The target is HycA, the formate hydrogenlyase regulator from Rouxiella aceris. Its site is mostly helical, bordered by strand and loop residues, and mixes hydrophobic side chains with polar and charged ones. The binder is an antibody Fv.

Target sequence: MSTLNDLVAQSEYIADKKCRLENQWHSYHSTLIRAVTLSNKKINHQFTCSIDNDIRFKLFNHFTVCIHLDNGFYNQNIAYRINLNDASEDEQFLTFAHATLDENNKIDEQIDINNQQEIFQHYLNKIQPIYQCIFDALQSKQPITPALKKLLNSI

Starting Fv: VH: QVQLVQSGAEVKKPGASVKVSCKASGYTFTDYDTHWVRQAPGQGLEWMGETSTFLDDTTYNEKFKGKATMTRDTSTSTAYMELSSLRSEDTAVYYCTIISQSEYRLEYWGQGTLVTVSS VL: DIVMTQTPLSLSVTPGQPASISCRSSQSLLLSYDVNELEWYLQKPGQSPKLLIYKASNRESGVPDRFSGSGSGTGFTLKISRVEAEDVGVYYCFQLFKHPFTFGGGTKLEIK

Predicted structure:
């Protein structure tokens, strides 16, 4: 018969898995913030806060990028979102990328969660389409926000 | 085991230049960023700049921009720092130190290189 | 630039007694959660600096457990629970949060 002993063993396993996921998110969180902070003047990204488990960067002193581990008891999906609204409006985040946090200290099964160079390059690959879209809109003298919305709806 | 071995002490006249080397062993050279730190006689430590292996780029402390040039040679696992237009104020011990991308702390230091600038 | 202010400038301690060194930064060094980009070094006479503490509170491998670091944000403390003769030298705090990286002015530890 399953008894208290079985539940204690199960509880320890569940708690350990949850704690390890949280620790991996904290490692990713600090590694990414450090990488972006040290490169902020090169790519015009400024770390603004980490309250409520989110990573927030200000892009070109205007767009807010928000990165978080999706809600849930044991959700391993990292969402990369951007707010295109002006400061006077309510925030409306649109998702532009995802990544998977795994139990082997990897992002997307390949990227070492503690390696600053790999994490930064991974993030640059995620954000690069945003930069390309803004660049192209300016080159063709088109409105930026509609171009970004069109990009994000096609992803 | 990680080792950083720097070139020997130098005595230079004002206006000359000097190139300090820092040879690395015991790790994959391209996995580390090299930092340079100076210590004038009887004074504290000053961070001079770093060479990033990732971006193949150098970030200087503004105080040393134009004075220091930091380079590296991956084929010999050697970092270099050249000081130009030497003045007596440049007399100091110069240290190399490294950060790995995964540990992100200045764990390993060279033995230091004394550069003396005197007329 | 982030200014790092150490106190005291010098400290004279009887062997076996505790010591405490303070470091304040002009800006927060808190990167995320409990991660502060603050390191402590000991430079013994005639030697290169040696890392003691990283991320404000983590002891580097091979560093005696009588050394401990604490603090967050702008205020940090290095403690030595029982000072020994080999602890003589100059202690530096160092921030690696934002370029240019900066050291504190140093604290000279001597044995009475």
């Amino acid at each position: 018969m399953s008894t208290l002993n079985d539940l204690v063993a199960q509880s320890e396993y569940i708690a350990d898995k949850k704690c390890r996921l949280e620790n991996q998110w904290h490692s990713y969180h600090s590694t990414l913030i450090r990488a972006v902070t040290l490169s902020n003047k090169k790519i015009n990204h400024q770390f603004t806060c980490s309250i409520d488990n989110d990573i927030r960067f200000k892009l070109f002193n205007h767009f807010t990028v928000c990165i978080h581990l999706d809600n849930g008891f044991y959700n391993q999906n990292i969402a990369y979102r951007i707010n295109l609204n002006d400061a006077s409006e309510d925030e409306q985040f649109l998702t532009f990328a995802h990544a998977t946090l795994d139990e082997n200290n990897k992002i997307d099964e390949q990227i070492d969660i503690n390696n600053q160079q790999e994490i930064f390059q991974h993030y640059l690959n995620k954000i690069q389409p945003i930069y390309q879209c803004i660049f192209d809109a300016l080159q063709s003298k088109q409105p930026i926000t509609p171009a970004l919305k069109k990009l994000l709806n096609s992803i | 085991q990680v080792q950083l071995v720097q070139s020997g002490a130098e005595v230079k006249k004002p206006g000359a230049s000097v190139k300090v080397s820092c040879k690395a062993s015991g790790y994959t050279f391209t996995d580390y960023d090299t930092h340079w730190v100076r210590q004038a006689p009887g004074q504290g430590l000053e961070w001079m700049g770093e060479t990033s292996t990732f971006l193949d780029d150098t970030t200087y402390n503004e105080k040393f921009k134009g004075k220091a040039t930091m380079t590296r040679d991956t084929s010999t696992s050697t970092a270099y720092m050249e000081l130009s237009s030497l003045r007596s104020e440049d007399t100091a011990v110069y240290y190399c130190t490294i950060i790995s991308q995964s540990e992100y702390r200045l764990e390993y230091w060279g033995q230091g290189t004394l550069v003396t600038v005197s007329s | 630039d982030i200014v790092m202010t150490q106190t005291p400038l010098s400290l004279s301690v009887t062997p076996g007694q505790p010591a405490s060194i303070s470091c304040r930064s002009s800006q927060s060094l808190l990167l995320s959660y409990d991660v502060n980009e603050l390191e402590w070094y000991l430079q013994k006479p005639g030697q290169s600096p040696k890392l003691l503490i990283y991320k404000a509170s983590n002891r580097e491998s091979g560093v005696p457990d009588r050394f401990s670091g604490s603090g967050s944000g702008t205020g940090f403390t290095l403690k030595i629970s029982r000072v020994e003769a080999e602890d003589v030298g100059v202690y530096y705090c160092f921030q690696l949060f934002k370029h240019p990286f900066t050291f504190g002015g140093g604290t000279k530890l001597e044995i009475k």

All structures and binding changes here are computational predictions, not experimental observations. HC and LC mark the binder's heavy and light chains, each numbered sequentially rather than by an antibody scheme. Residues without a chain label belong to the target. Each mutant is made from, and compared with, the best design so far, called the working design.

HC L55V+D57T with LC S32R+F101S is expected to weaken binding greatly. In the starting design, HC Asp57 forms a salt bridge with Lys42, LC Ser32 hydrogen-bonds to His29 and LC Phe101 rests against Leu38, while HC Leu55 has no stable partner. The mutant cannot be placed reliably, so its contacts are unknown. Losing both a charge pair and an aromatic contact is a plausible cause.

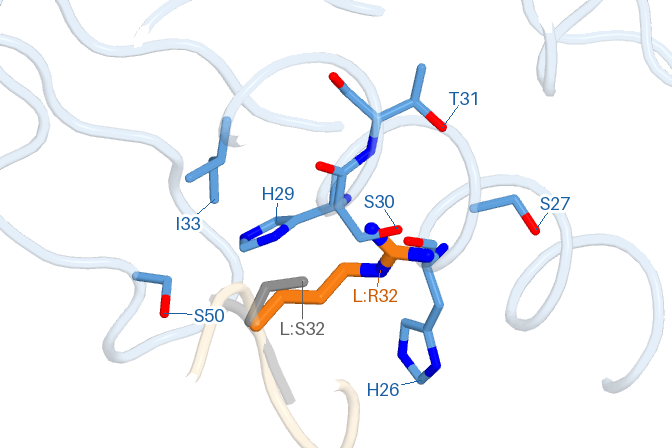
LC S32R, laid onto the earlier pose near His29 and Ser30, with the old side chain gray, the new one orange and target residues blue. Throughout, dashed lines are the polar contacts of just the one model drawn; the text goes by what most predictions agree on, which may be fewer bonds.

With HC S102R and LC L30R+H99F, the binder likely ranks above the working design. HC Ser102 in CDR-H3 lies against Asn114, whereas the longer, positive arginine reaches Asp112 for a salt bridge. LC Phe99 keeps the histidine's contact with Leu38 using a less polar ring, and LC position 30 has no steady contact before or after. HC Phe54 also trades Gln117 for Ala35, Leu38 and Gln116. The salt bridge and packing may both help, though no mutation is isolated. All three carry forward.

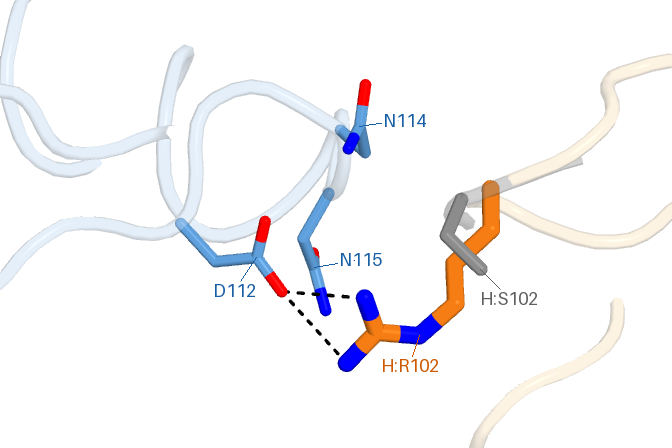
HC S102R beside Asp112, Asn114 and Asn115.

Modelling places HC Q101F+Y104L with LC F97L+F99R far below the working design. These mutations remove the HC Gln101 amide that bonds to Gln116, shrink the side chain over Arg34 and Leu38, and alter a glancing contact of LC Phe97. They also put a charge where LC Phe99 meets hydrophobic Leu38. No dependable pose emerges to show which matters most.

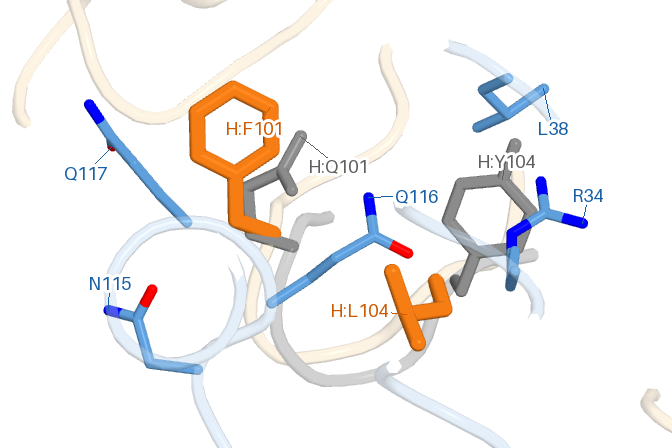
HC Q101F+Y104L among Arg34, Leu38, Gln116 and Gln117.

For LC S32M, the predicted change in binding is a decrease. Methionine in this CDR-L1 position touches His26, His29 and Ser30, but gives up serine's hydrogen bond to His29, and neighbouring LC Tyr33 stops packing against that histidine. Broader contact apparently does not make up for a small, well-placed hydroxyl.

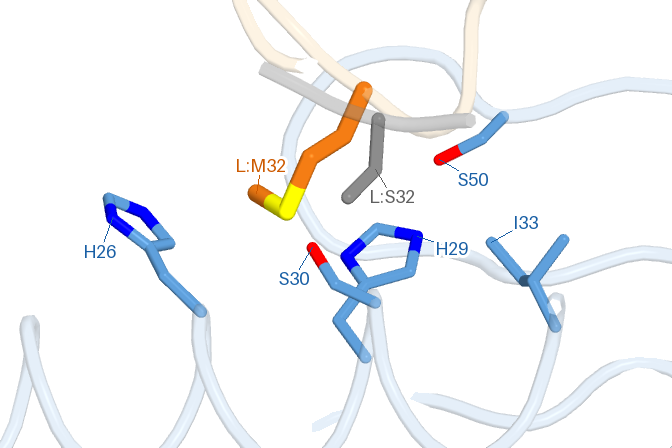
LC S32M near His26, His29 and Ser30.

Evaluated alone, HC Y104L is predicted to bind more strongly than the working design, and it is kept. Tyrosine lies against Arg34 and Leu38, and leucine against Arg34 and Gln116. HC Gln101 gains packing with Gln117 and a hydrogen bond to its backbone, while the like charges of LC Lys55 and Arg34 are no longer close in this model. The smaller side chain may let CDR-H3 settle better. This same mutation was part of a much poorer combination above, showing how a group can hide a useful change.

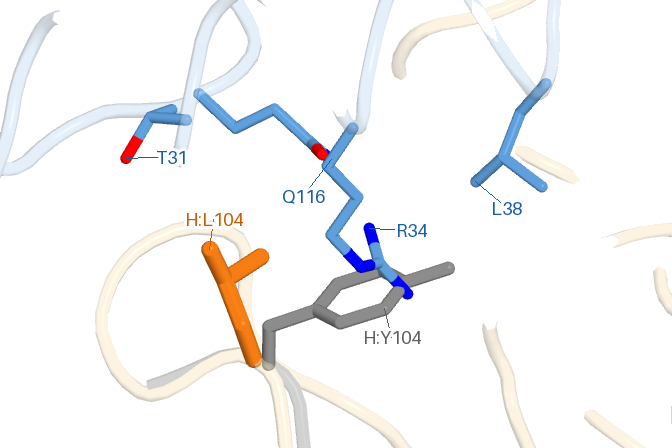
HC Y104L with Thr31, Arg34, Leu38 and Gln116.

Upon HC F54Y+L104S and LC L31F, the complex is predicted to form far less readily. All three original residues provide nonpolar packing: HC Phe54 among Ala35, Leu38, Gln116, Gln117 and Phe120, HC Leu104 against Arg34 and Gln116, and LC Leu31 against Ser30, Ile33 and Arg34. Added hydroxyls and altered sizes probably suit these surfaces poorly, but the mutant's pose is too uncertain to tell.

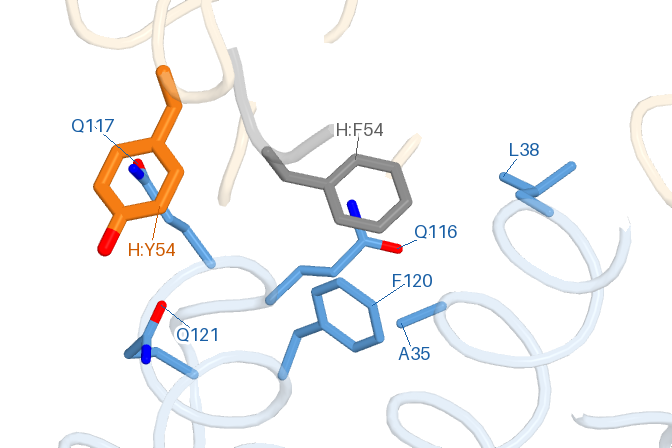
HC F54Y, laid onto the earlier pose among Ala35, Leu38, Gln116, Gln117 and Phe120.

The expectation for HC F54L+D57H+R102I is much weaker binding. HC Leu54 retains only Gln117 from the phenylalanine's broad patch. HC His57 hydrogen-bonds to Lys42 in place of the salt bridge, and HC Ile102 lies against Asn114 and Asn115 instead of pairing with Asp112. HC Leu104 also loses Arg34. The cost likely reflects some combination of lost aromatic packing and lost charge pairs.

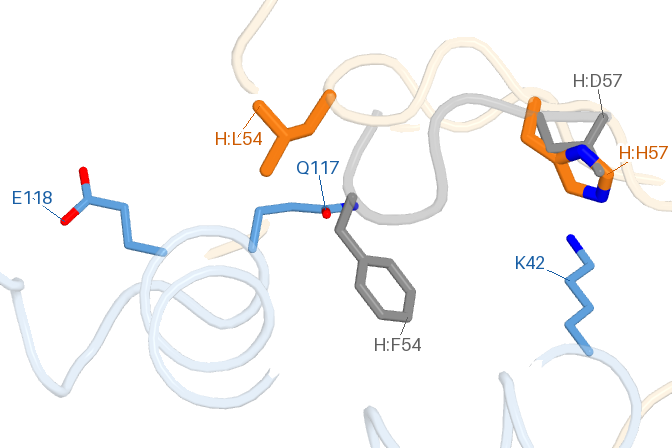
HC F54L+D57H near Lys42, Gln117 and Glu118, with the old binder laid onto the new pose.

With LC N36Y, the binder likely ranks about level with the working design. Neither asparagine nor tyrosine at this CDR-L1 position makes lasting contact with the target, which fits the lack of effect. The mutation is not adopted here.

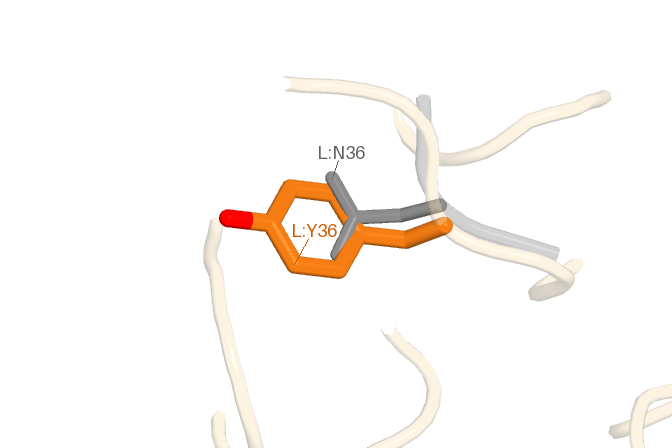
LC N36Y, with no target residue close enough to draw.

The calculation puts HC F54T+L55M+I99T+L104M far below the working design. HC Thr54 reaches only Gln117, HC Met55 exchanges Ser39 for Phe120, and HC Thr99 loses a faint contact with Arg34. HC Met104 keeps leucine's partners, but HC Gln101 loses its side-chain hydrogen bonds to Gln116 and Gln117. New LC hydrogen bonds to Ser30 and Arg34 evidently do not compensate. Removing the HC Phe54 ring is again a suspect, though it is not tested alone.

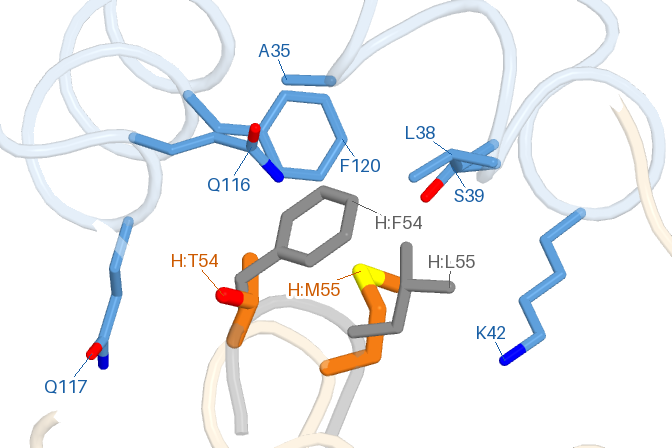
HC F54T+L55M near Leu38, Ser39, Gln117 and Phe120.

For HC T53V with LC Y33R+N36Y+A56G, the computed change in binding is an increase. Valine replaces threonine's hydroxyl with a methyl and makes fuller contact with Gln117, while nearby HC Leu55 gains Lys42 and Phe120. LC Arg33 forms a salt bridge with Asp52, giving up tyrosine's packing with His26 and His29 and its hydrogen bonds to Trp25, Asn53 and the Asp52 backbone. LC Ser32 loses its bond to His29 too, so that bond seems dispensable here. LC positions 36 and 56 remain without steady contacts. The charge pair and closer CDR-H2 packing are the likeliest contributors, and all four mutations carry forward.

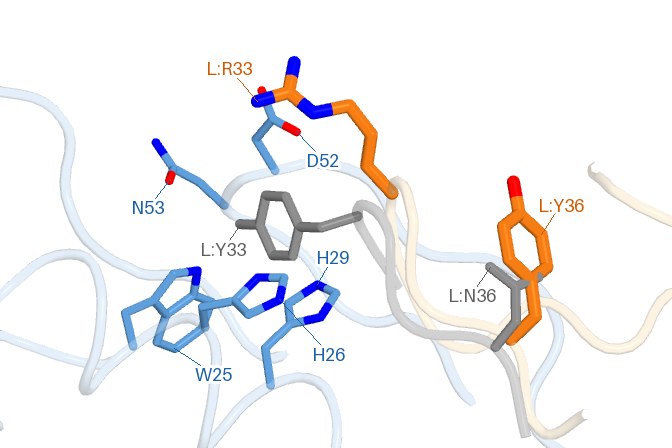
LC Y33R+N36Y with Trp25, His26, His29, Asp52 and Asn53.

Evaluated on its own, HC Q101F is modelled as binding more weakly than the working design. The backbone-to-backbone hydrogen bond with Gln116 survives, as does packing with Gln117, but a phenyl ring cannot reproduce the amide's bonds to Gln116 and the Gln117 backbone. HC Leu55 also loses Lys42 and Phe120. This position appears to want a hydrogen-bonding side chain.

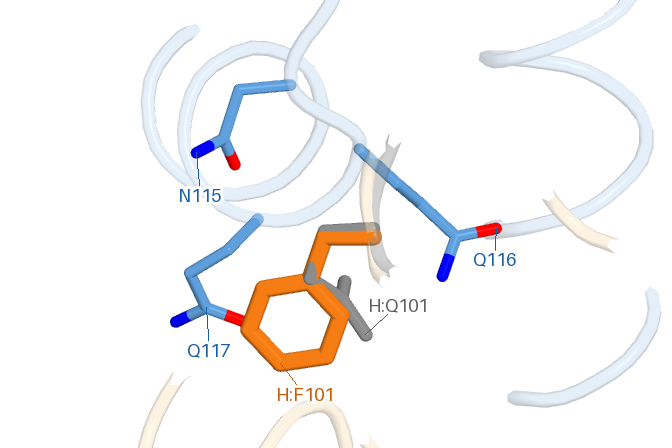
HC Q101F beside Asn115, Gln116 and Gln117.

After HC L55F, the complex is expected to form less readily. Leucine touches Ser39, Lys42 and Phe120, while phenylalanine keeps only Phe120. Adjacent HC Phe54 loses Ala35, Leu38 and Gln116, suggesting that a second ring unseats the first.

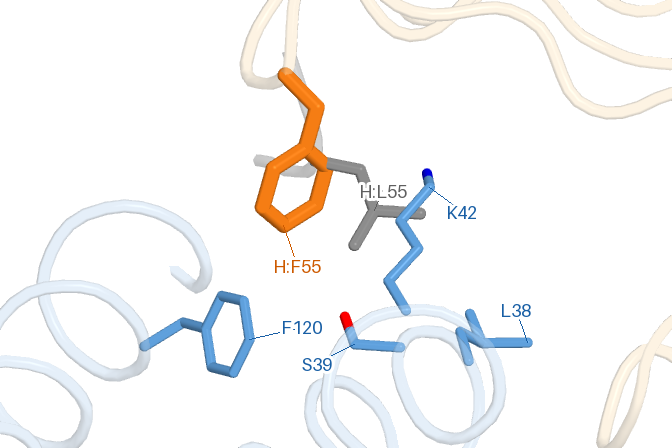
HC L55F near Leu38, Ser39, Lys42 and Phe120.

HC D57S with LC L31D+L96I+F99L is predicted to weaken binding sharply. The mutant removes the charge that pairs with Lys42 and puts a carboxylate where LC Leu31 meets hydrophobic Ile33. It also drops a ring from beside Leu38 and reshapes a residue that only grazes Arg34. The first two changes look chemically costly, but there is no trustworthy pose to confirm this.

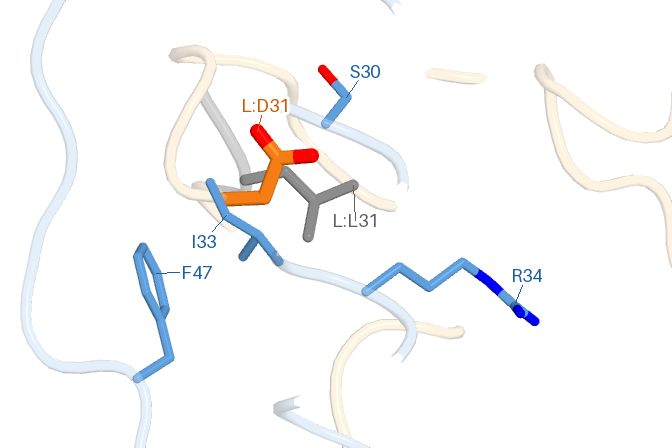
LC L31D, laid onto the earlier pose near Ser30, Ile33, Arg34 and Phe47.

With HC V53T and LC R30F+V35Y+F97L, the binder likely ranks below the working design. Restoring HC Thr53 loosens the contact with Gln117, which HC Phe54 also loses, and HC Leu55 leaves Lys42 and Phe120. LC Phe30 touches Phe47 in place of arginine's hydrogen bond to the Ser50 backbone, while LC Leu97 keeps Thr37 but loses Phe47. LC Tyr35 meets His26 more fully than valine, and CDR-L1 gains hydrogen bonds to His26 and His29. The CDR-H2 losses mirror the earlier gains, which supports valine at HC 53 without isolating it.

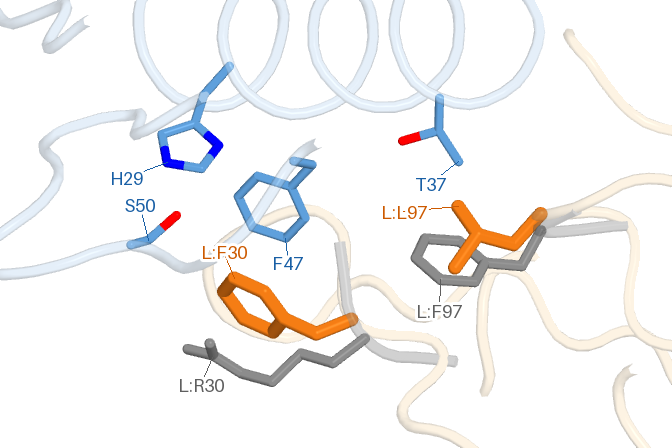
LC R30F+F97L with His29, Thr37, Phe47 and Ser50.

The best design overall carries HC T53V+S102R+Y104L and LC L30R+Y33R+N36Y+A56G+H99F. It is predicted to bind far better than the starting Fv, with a confidently modelled interface.

Final Fv: VH: QVQLVQSGAEVKKPGASVKVSCKASGYTFTDYDTHWVRQAPGQGLEWMGETSVFLDDTTYNEKFKGKATMTRDTSTSTAYMELSSLRSEDTAVYYCTIISQRELRLEYWGQGTLVTVSS VL: DIVMTQTPLSLSVTPGQPASISCRSSQSLRLSRDVYELEWYLQKPGQSPKLLIYKGSNRESGVPDRFSGSGSGTGFTLKISRVEAEDVGVYYCFQLFKFPFTFGGGTKLEIK

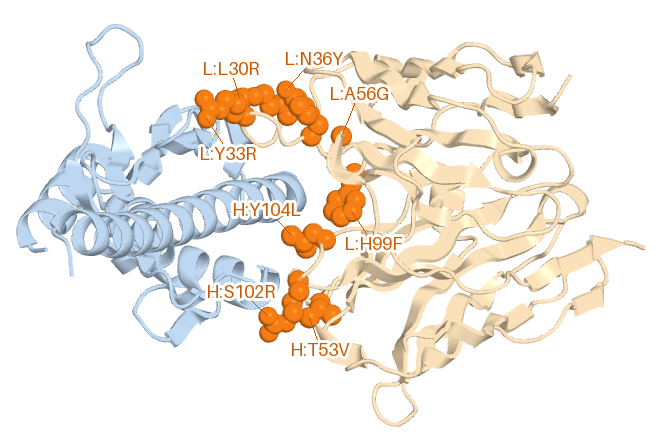
The whole final complex, with the target pale blue, the binder pale orange and side chains that differ from the start as orange spheres.

The predictions favor a nonpolar centre on the target's helices. HC Phe54 spans Ala35, Leu38 and Phe120, flanked by aliphatic HC Val53 and HC Leu55. LC Phe99 and LC Phe101 also meet Leu38, LC Phe97 covers Thr37 and Phe47, and LC Leu31 lies against Ile33. Around this packing they favor complementary charges: HC Asp57 for Lys42, HC Arg102 for Asp112 and LC Arg33 for Asp52, alongside the unvaried pairing of LC Glu37 with Arg34.

Single mutations give the clearest advice: keep a hydrogen-bonding glutamine at HC 101, prefer leucine to tyrosine at HC 104, and avoid added bulk at HC 55 and LC 32. Combined mutants suggest, less directly, that a binder should also avoid replacing HC Phe54, breaking the salt bridges, or placing charges against Ile33 and Leu38.